# Shaping a minibinder against an MBL fold metallo-hydrolase

The target is an MBL fold metallo-hydrolase from Bacillales, possibly just one domain of it: MVMFLKKKSYLGEKNGVSYLNGEVKFQSVSLNVYSYLVDGVLIDTGSQSLHRYFESFIDQADFDQVMITHSHEDHSGCAAYIEKT

The starting minibinder has 94 residues: GRPLLSPAEIFRRYVDVNPDFPVELGETGPFPVMRKKTGRPIAIIAAERDPETGELELVAVEVLSPSTSYDEIEAILAKYDPAAAEWFRRVFGQ

This is the structural model for those sequences.
């Protein structure tokens, strides 16, 4: 049986917060990782598995500061990308 | 752009839209804030949720100076959560 991994992203905005919801699905299981943009602060940088989606979001975001809310590598996986840009 | 809102207001707006954040009671944080241009930490934010009312209260906004050493930053993070300090050492320590 061929098993499928689905990757998606969803852009949203609410109350002055822009965000990217990055989703990886495997069968019936979903993992969602978020990045938020609030008044020039980027909150979390997404995941390595969805790096192309988060890199695109980060490239278009206007920010001077980055806040990290998780000590997991998946949530800080694009931090090196930000340093190089 | 440079923030116009206070750190507390920025954090509050983030919490209001984050579907996962309100599920835990007790301590939340520490959250290092870094300058984009340099990657250097400039502040550490921590919050707690009141177990009776569920209301979120900032318990720390620690502004860091350019002279604060990485060892000192690590120690501040460890005060709130040793795992955050270990993450910081792994990302910034070498």
């Amino acid at each position: 049986m061929v098993m499928f991994l689905k990757k998606k992203s969803y852009l949203g905005e609410k109350n002055g917060v822009s965000y990217l919801n990055g989703e990886v699905k495997f069968q019936s299981v979903s993992l969602n990782v978020y990045s938020y943009l609030v008044d020039g602060v980027l909150i979390d940088t997404g995941s390595q598995s969805l790096h192309r989606y988060f890199e695109s979001f980060i490239d278009q975001a206007d920010f001077d500061q980055v806040m990290i809310t998780h000590s997991h590598e998946d949530h800080s996986g694009c931090a090196a990308y930000i340093e190089k840009t | 752009g440079r923030p116009l809102l206070s750190p507390a207001e920025i954090f509050r707006r983030y919490v209001d839209v984050n579907p996962d954040f309100p599920v835990e009671l007790g301590e939340t944080g520490p959250f290092p804030v870094m300058r984009k241009k340099t990657g250097r930490p400039i502040a550490i934010i921590a919050a707690e949720r009141d177990p009776e009312t569920g209301e979120l209260e900032l318990v720390a906004v620690e502004v860091l100076s350019p002279s604060t050493s990485y060892d000192e930053i690590e120690a501040i993070l460890a005060k709130y959560d040793p795992a955050a300090a270990e993450w910081f050492r792994r990302v910034f320590g070498q």

The binder's opening loop runs past target Asp39, Asp62 and Asp64, while its first helix covers target Tyr36, Val38, Val41 and Ile43. Its first strand pairs with the backbone of target Val66 and Ile68, and its third helix reaches target Ile68 and Ser71.

All structures and binding effects here are computed predictions, not experimental findings. Each mutant of the binder is built from and compared with the reference, the best design so far.

## The opening loop, first helix and first strand

What happens with Tyr14 to Phe, Pro32 to Leu and Lys36 to Arg?

Result: Predicted binding is about the same, so the starting design remains the reference. In a shifted pose, Phe14 keeps its packing but lacks the hydroxyl that bonded to target Thr69. Leu32 retains only a backbone hydrogen bond to target Ile68, while Arg36 adds hydrogen bonds to target Phe63 and Thr85. Gains and losses may cancel.

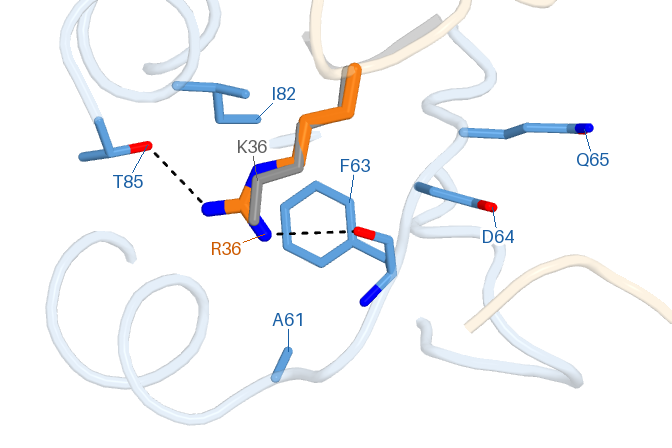
Lys36 to Arg, with the old side chain gray, the new one orange, and target residues including Phe63, Asp64 and Thr85 blue. Dashes in these pictures mark polar contacts in a single prediction; some don't hold up in repeat predictions, and the text doesn't count them.

What about Gly1 to Arg, Leu5 to His and Arg13 to Tyr?

Result: Computed binding holds level, and nothing is kept. The pose shifts, and His5 and Tyr13 each touch target Val41 and hydrogen-bond to target Asp39. Meanwhile the binder's first three residues give up their earlier contacts.

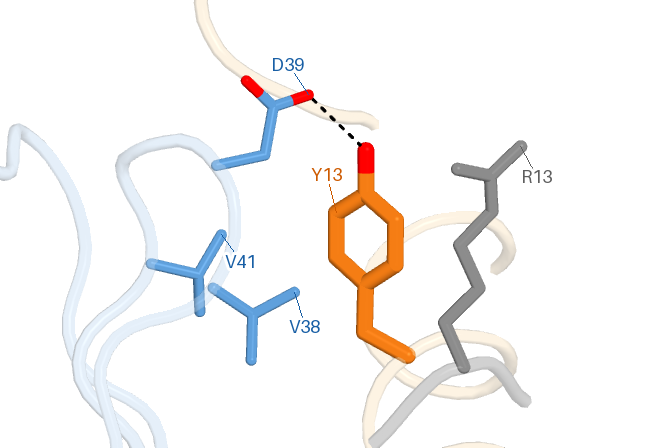
Arg13 to Tyr near target Val38, Asp39 and Val41, with the old binder overlaid on the new pose.

How do Pro3 to Phe and Phe11 to Ser fare?

Result: The mutant is predicted to bind far more weakly, with no reliable placement on the target. Pro3 had rested against target Val41 and Gln65. Phe11 only grazed target Met67, so its ring may matter more to the binder's own core.

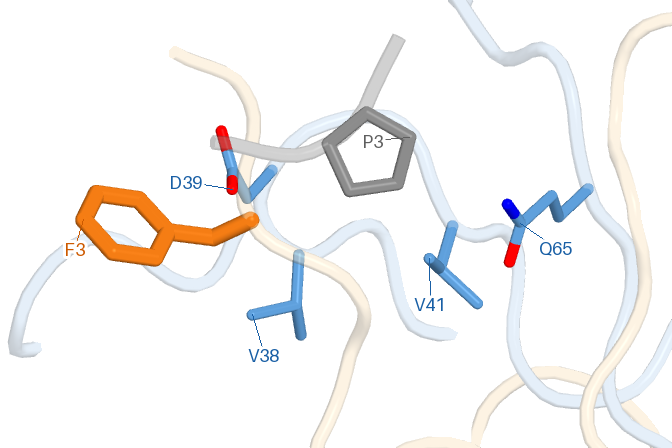
Pro3 to Phe, overlaid on the reference pose beside target Val41 and Gln65.

What follows from Val33 to Gln, Met34 to Lys and Ala83 to Ser?

Result: Computed binding drops sharply, and the complex is uncertain. Val33 had lain against target Gln65 and Met67, and Met34 against target Ile68, while Ala83 was peripheral. Polar and charged replacements plausibly suit this greasy stretch poorly.

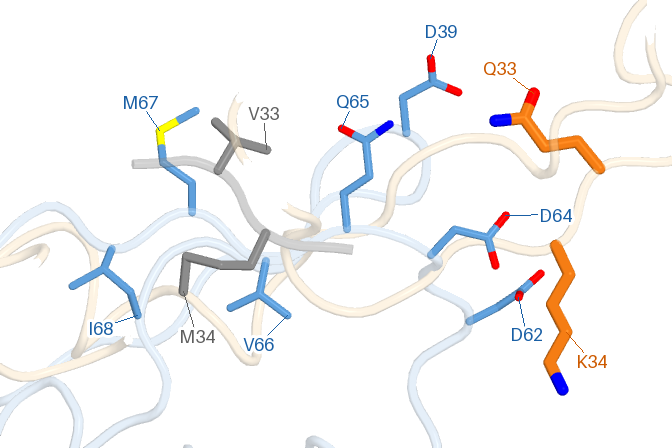
Val33 to Gln and Met34 to Lys, overlaid on the reference pose along target Gln65 through Ile68.

What do Ile10 to Ser, Phe11 to Ser and Pro32 to Lys do?

Result: Predicted binding is much weaker, with no dependable pose. Ile10 had covered target Val38, Asp39 and Val41, and Pro32 had touched target Ile68. Small polar serines probably strip the helix of hydrophobic surface, though the lysine may contribute too.

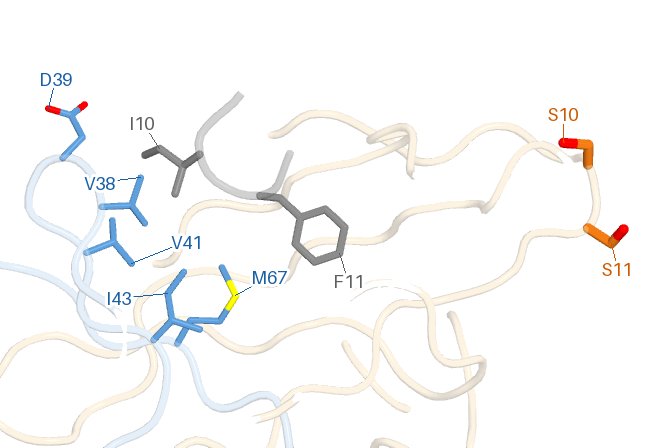
Ile10 to Ser and Phe11 to Ser, overlaid on the reference pose near target Val38, Val41 and Met67.

And Gly1 to Gln, Leu4 to Trp and Pro32 to Gly?

Result: Computed binding goes far down, leaving the arrangement unresolved. Gly1 and Leu4 had contacted the target through their backbones, which does little to explain the loss. Glycine removes the ring that met target Ile68 and may loosen the strand.

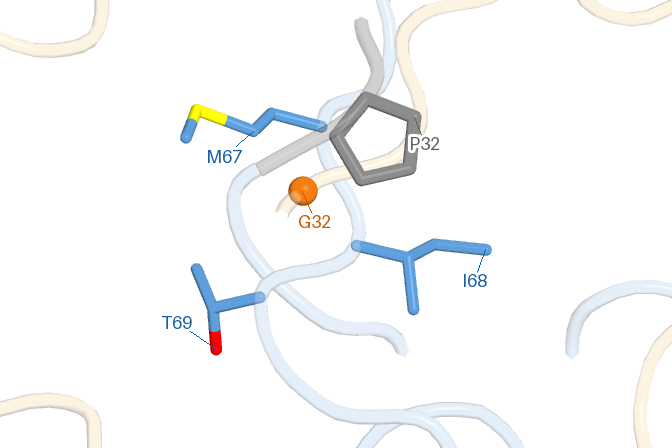
Pro32 to Gly beside target Met67, Ile68 and Thr69.

What comes of Val17 to Ile, Phe31 to Arg and Ile45 to Gly?

Result: This mutant is predicted to bind much more weakly and cannot be placed with confidence. Isoleucine is a modest enlargement near target Tyr36, but arginine puts a charge where Phe31 covered target Met67 and Thr69. Ile45 hardly reached the target, so its removal may instead undermine the binder's fold.

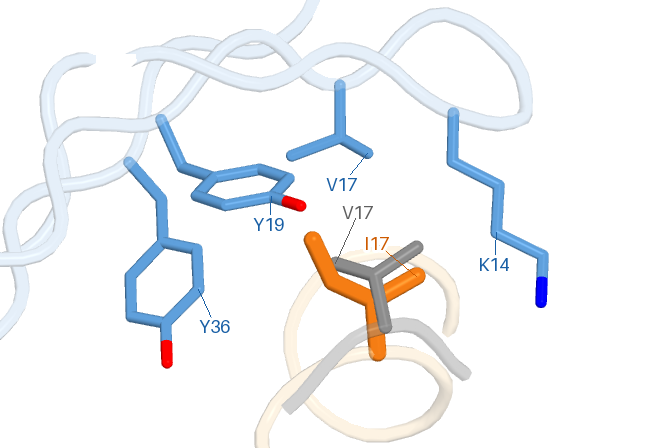
Binder Val17 to Ile among target Lys14, Val17, Tyr19 and Tyr36.

How about Arg13 to Phe, Phe31 to Gln and Pro32 to Tyr?

Result: Computed binding falls steeply, and no convincing complex emerges. The original residues had contacted target Val38 and the stretch from target Met67 to Thr69. A polar replacement for Phe31 is again a suspect, although it is not tested alone.

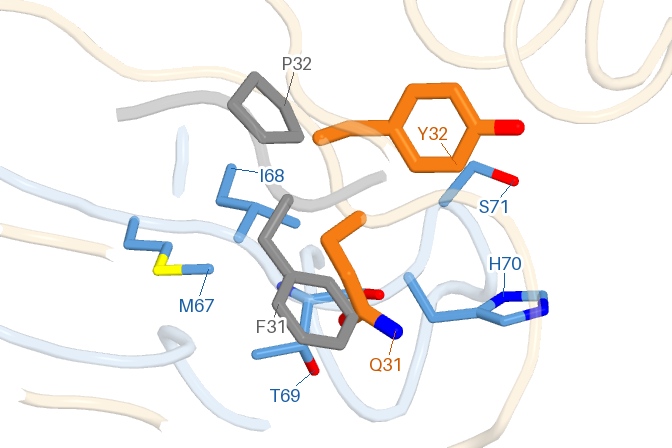
Phe31 to Gln and Pro32 to Tyr along target Met67 through Ser71.

## The opening loop and the strand pairing

What changes with Arg2 to Tyr and Leu5 to Phe?

Result: Predicted binding is essentially unchanged, and the reference stays. As the pose shifts, Tyr2 settles against target Asp39 and Gly40, and Phe5 reaches target Val41 and bonds through its backbone to target Gln65. Binder Pro3 loses its packing, so the loop seems to swap comparable contacts.

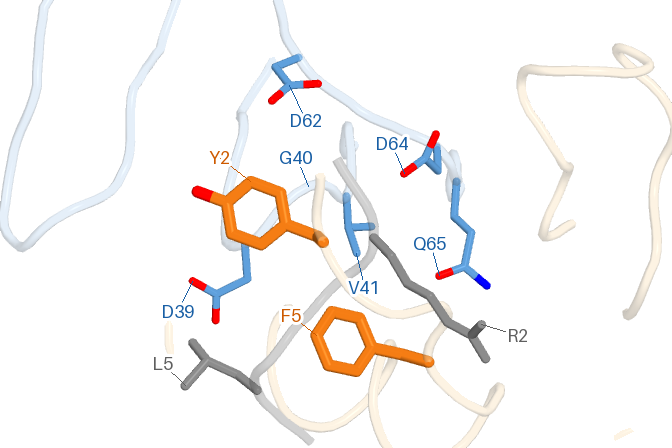
Arg2 to Tyr and Leu5 to Phe near target Asp39, Gly40, Val41 and Gln65.

Where do Leu5 to Ala and Ala84 to Gly lead?

Result: Computed binding goes down a long way. Ala5 scarcely reaches target Asp39, and binder Arg2 and Pro3 lose contacts, although Arg13 gains a salt bridge to that aspartate. The loop may need bulk at position 5, or glycine may destabilize the third helix.

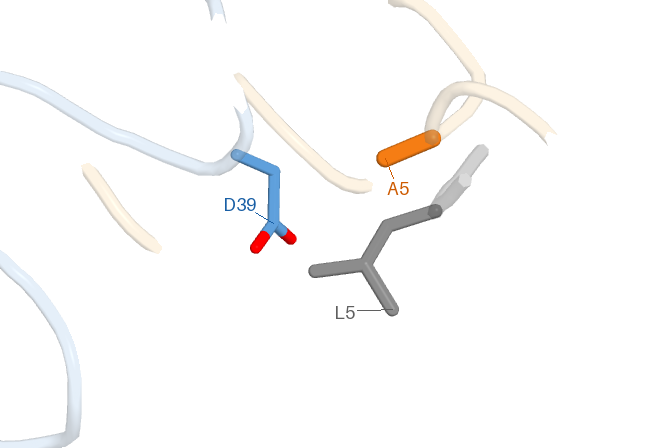
Leu5 to Ala beside target Asp39.

What is the effect of Pro32 to Leu and Val33 to Ile?

Result: The mutant is predicted to bind more tightly and becomes the reference, carrying both substitutions forward. Local contacts do not explain this: Leu32 keeps only the backbone bond to target Ile68, and Ile33 merely brushes target Val66. The pose shifts, however, and binder Arg2 gains a salt bridge and a hydrogen bond with target Asp62, which may account for the gain.

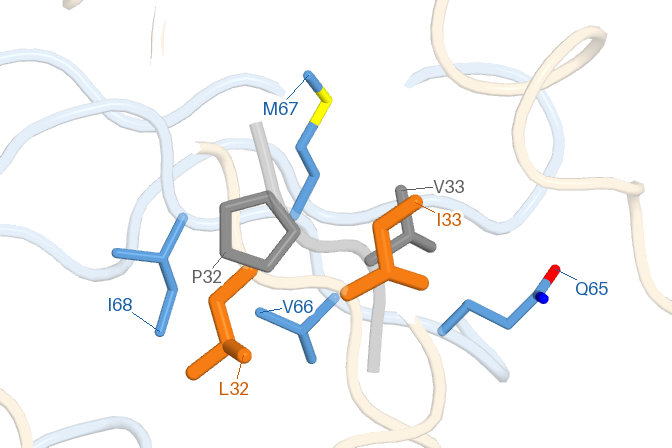
Pro32 to Leu and Val33 to Ile along target Gln65 through Ile68.

How does the binder respond to Leu5 to Asn, Ala83 to Gln and Ala84 to Asn?

Result: Computed binding goes down. Asn5 keeps leucine's current contacts with target Val41 and Gln65 and adds a hydrogen bond to target Asp39, while Asn84 meets target Ser71. Binder Arg2 loses its hydrogen bond to the target Asp62 backbone, and Arg13 its packing on target Asp39, perhaps outweighing those additions.

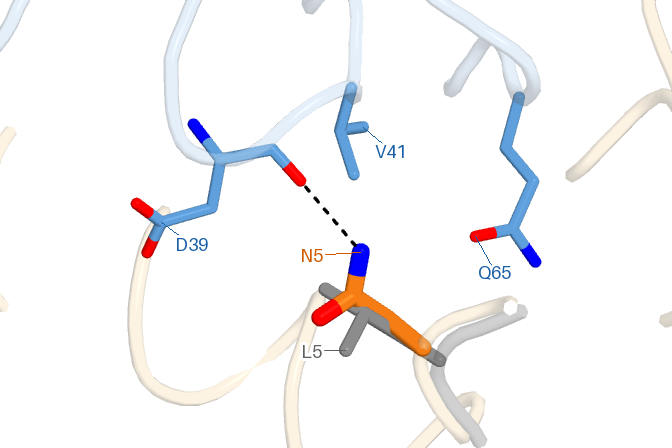
Leu5 to Asn near target Asp39, Val41 and Gln65.

## The first strand and its neighboring helices

What happens with Val17 to Ile, Met34 to Phe and Gly93 to Met?

Result: Computed binding goes up, and all three substitutions enter the reference. Met34 had been offering only backbone pairing with target Val66. Phe34 keeps that and lays its ring against target Val66, Ile68 and Ile82, while binder Trp87 and Val91 gain contact with target Ala79.

Filling this hydrophobic patch is the likeliest explanation, though no mutant isolates it. Ile17 touches the same residues as valine did, and Met93 makes no lasting contact.

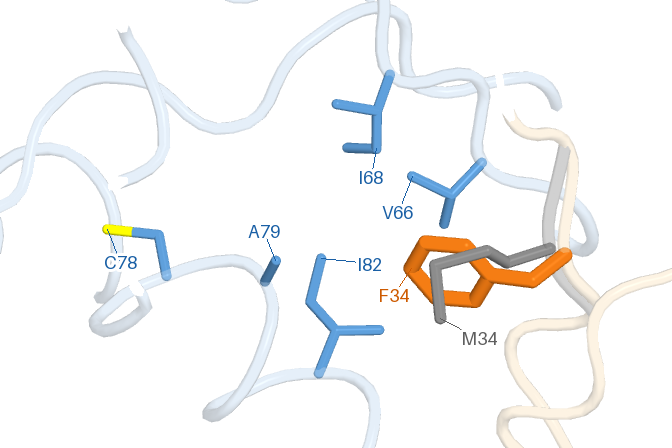
Met34 to Phe among target Val66, Ile68, Ala79 and Ile82.

What about Arg13 to Asn, Trp87 to Lys and Val91 to His?

Result: The mutant is predicted to bind far more weakly, without a trustworthy pose. Asparagine cannot replace Arg13's salt bridge to target Asp39. Trp87 and Val91 had together covered target Ile68, Ser71, Ala79 and Ala80, a mostly nonpolar surface that probably disfavors lysine and histidine.

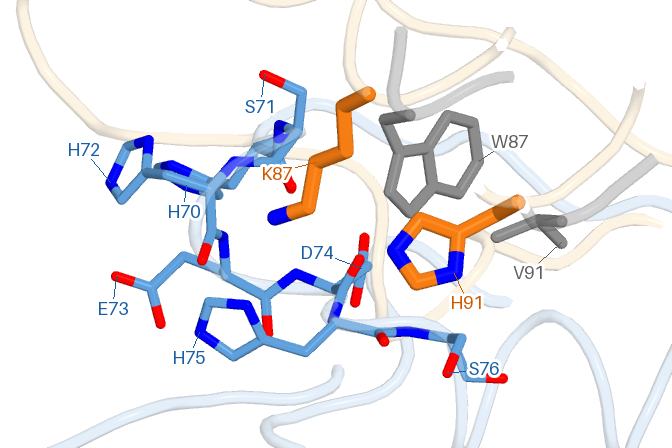
Trp87 to Lys and Val91 to His, overlaid on the reference pose near target His70 through Ser76.

How do Phe31 to Leu, Leu32 to Gln and Val91 to Leu compare?

Result: Computed binding declines greatly. Positions 31 and 32 keep their partners, but Leu91 loses valine's hold on target Ala79 and Ala80. Binder Phe21, Phe34 and Arg35 also lose contacts with target Tyr34, Val66 and Asp64, respectively, suggesting a poorer fit across the interface.

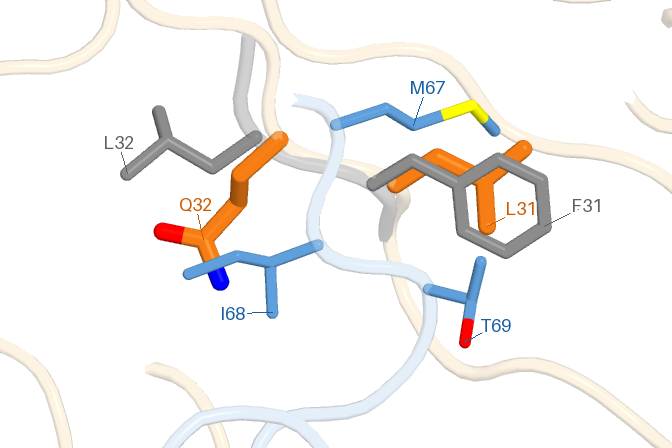
Phe31 to Leu and Leu32 to Gln beside target Met67, Ile68 and Thr69.

What do Tyr14 to Leu and Arg35 to Glu bring?

Result: The mutant is predicted to bind more weakly. In a shifted pose, Leu14 keeps target Ile43 but trades target Met67 and Thr69 for target Val17 and Tyr36. Glu35 loses arginine's hydrogen bond to the backbone of target Asp64, whose charge may repel it. Binder Arg2 also lets go of target Asp62.

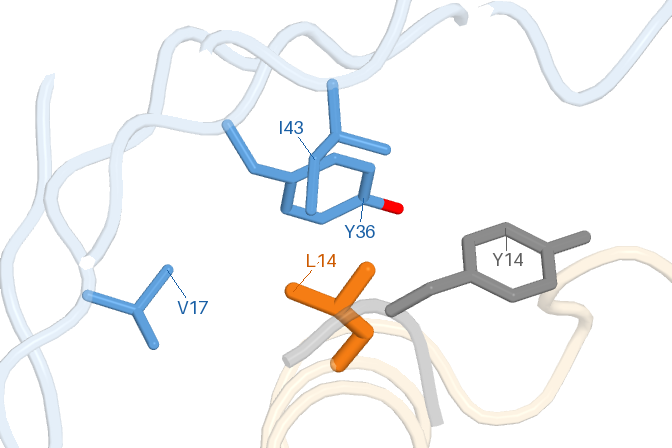
Tyr14 to Leu near target Val17, Tyr36 and Ile43, with the old binder overlaid on the new pose.

## The whole interface

The best design carries Val17 to Ile, Pro32 to Leu, Val33 to Ile, Met34 to Phe and Gly93 to Met. It is predicted to bind far more tightly than the start, with a confidently modelled interface.

Its sequence is: GRPLLSPAEIFRRYVDINPDFPVELGETGPFLIFRKKTGRPIAIIAAERDPETGELELVAVEVLSPSTSYDEIEAILAKYDPAAAEWFRRVFMQ

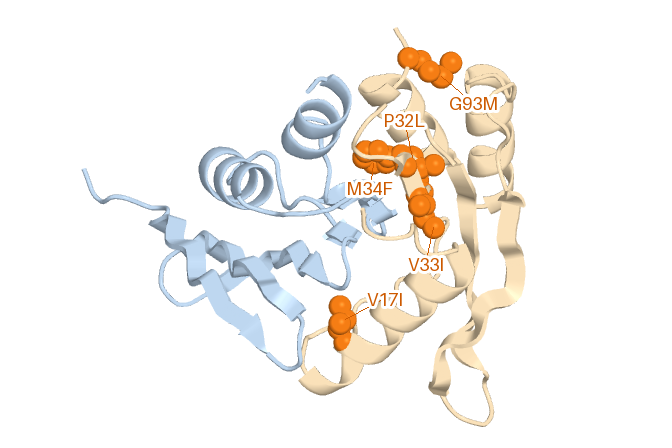
The final complex, with the target pale blue, the binder pale orange and side chains that differ from the start as orange spheres.

The predictions favor a binder strand that pairs with target Val66 and Ile68 and carries hydrophobic side chains: Phe31 and Ile33 against target Met67, and Phe34 reaching target Ile82. They also favor nonpolar cover from the surrounding residues. Binder Ile10 and Tyr14 span target Val41, Ile43 and Met67, binder Ile17 and Phe21 meet target Tyr36, and binder Trp87 and Val91 sit over target Ala79.

At the acidic rim, the favored design places Arg2 by target Asp62 and Asp64, and Arg13 by target Asp39, although mutants with tyrosine at either position hold level with the start. Position 5 appears to accept sizeable side chains such as leucine, histidine and phenylalanine.

Because every mutant combines substitutions, the things to avoid remain inferences. The predictions disfavor polar or charged replacements at binder positions 10, 11, 31 through 34, 87 and 91, new glycines within strands or helices, and a negative charge beside target Asp64.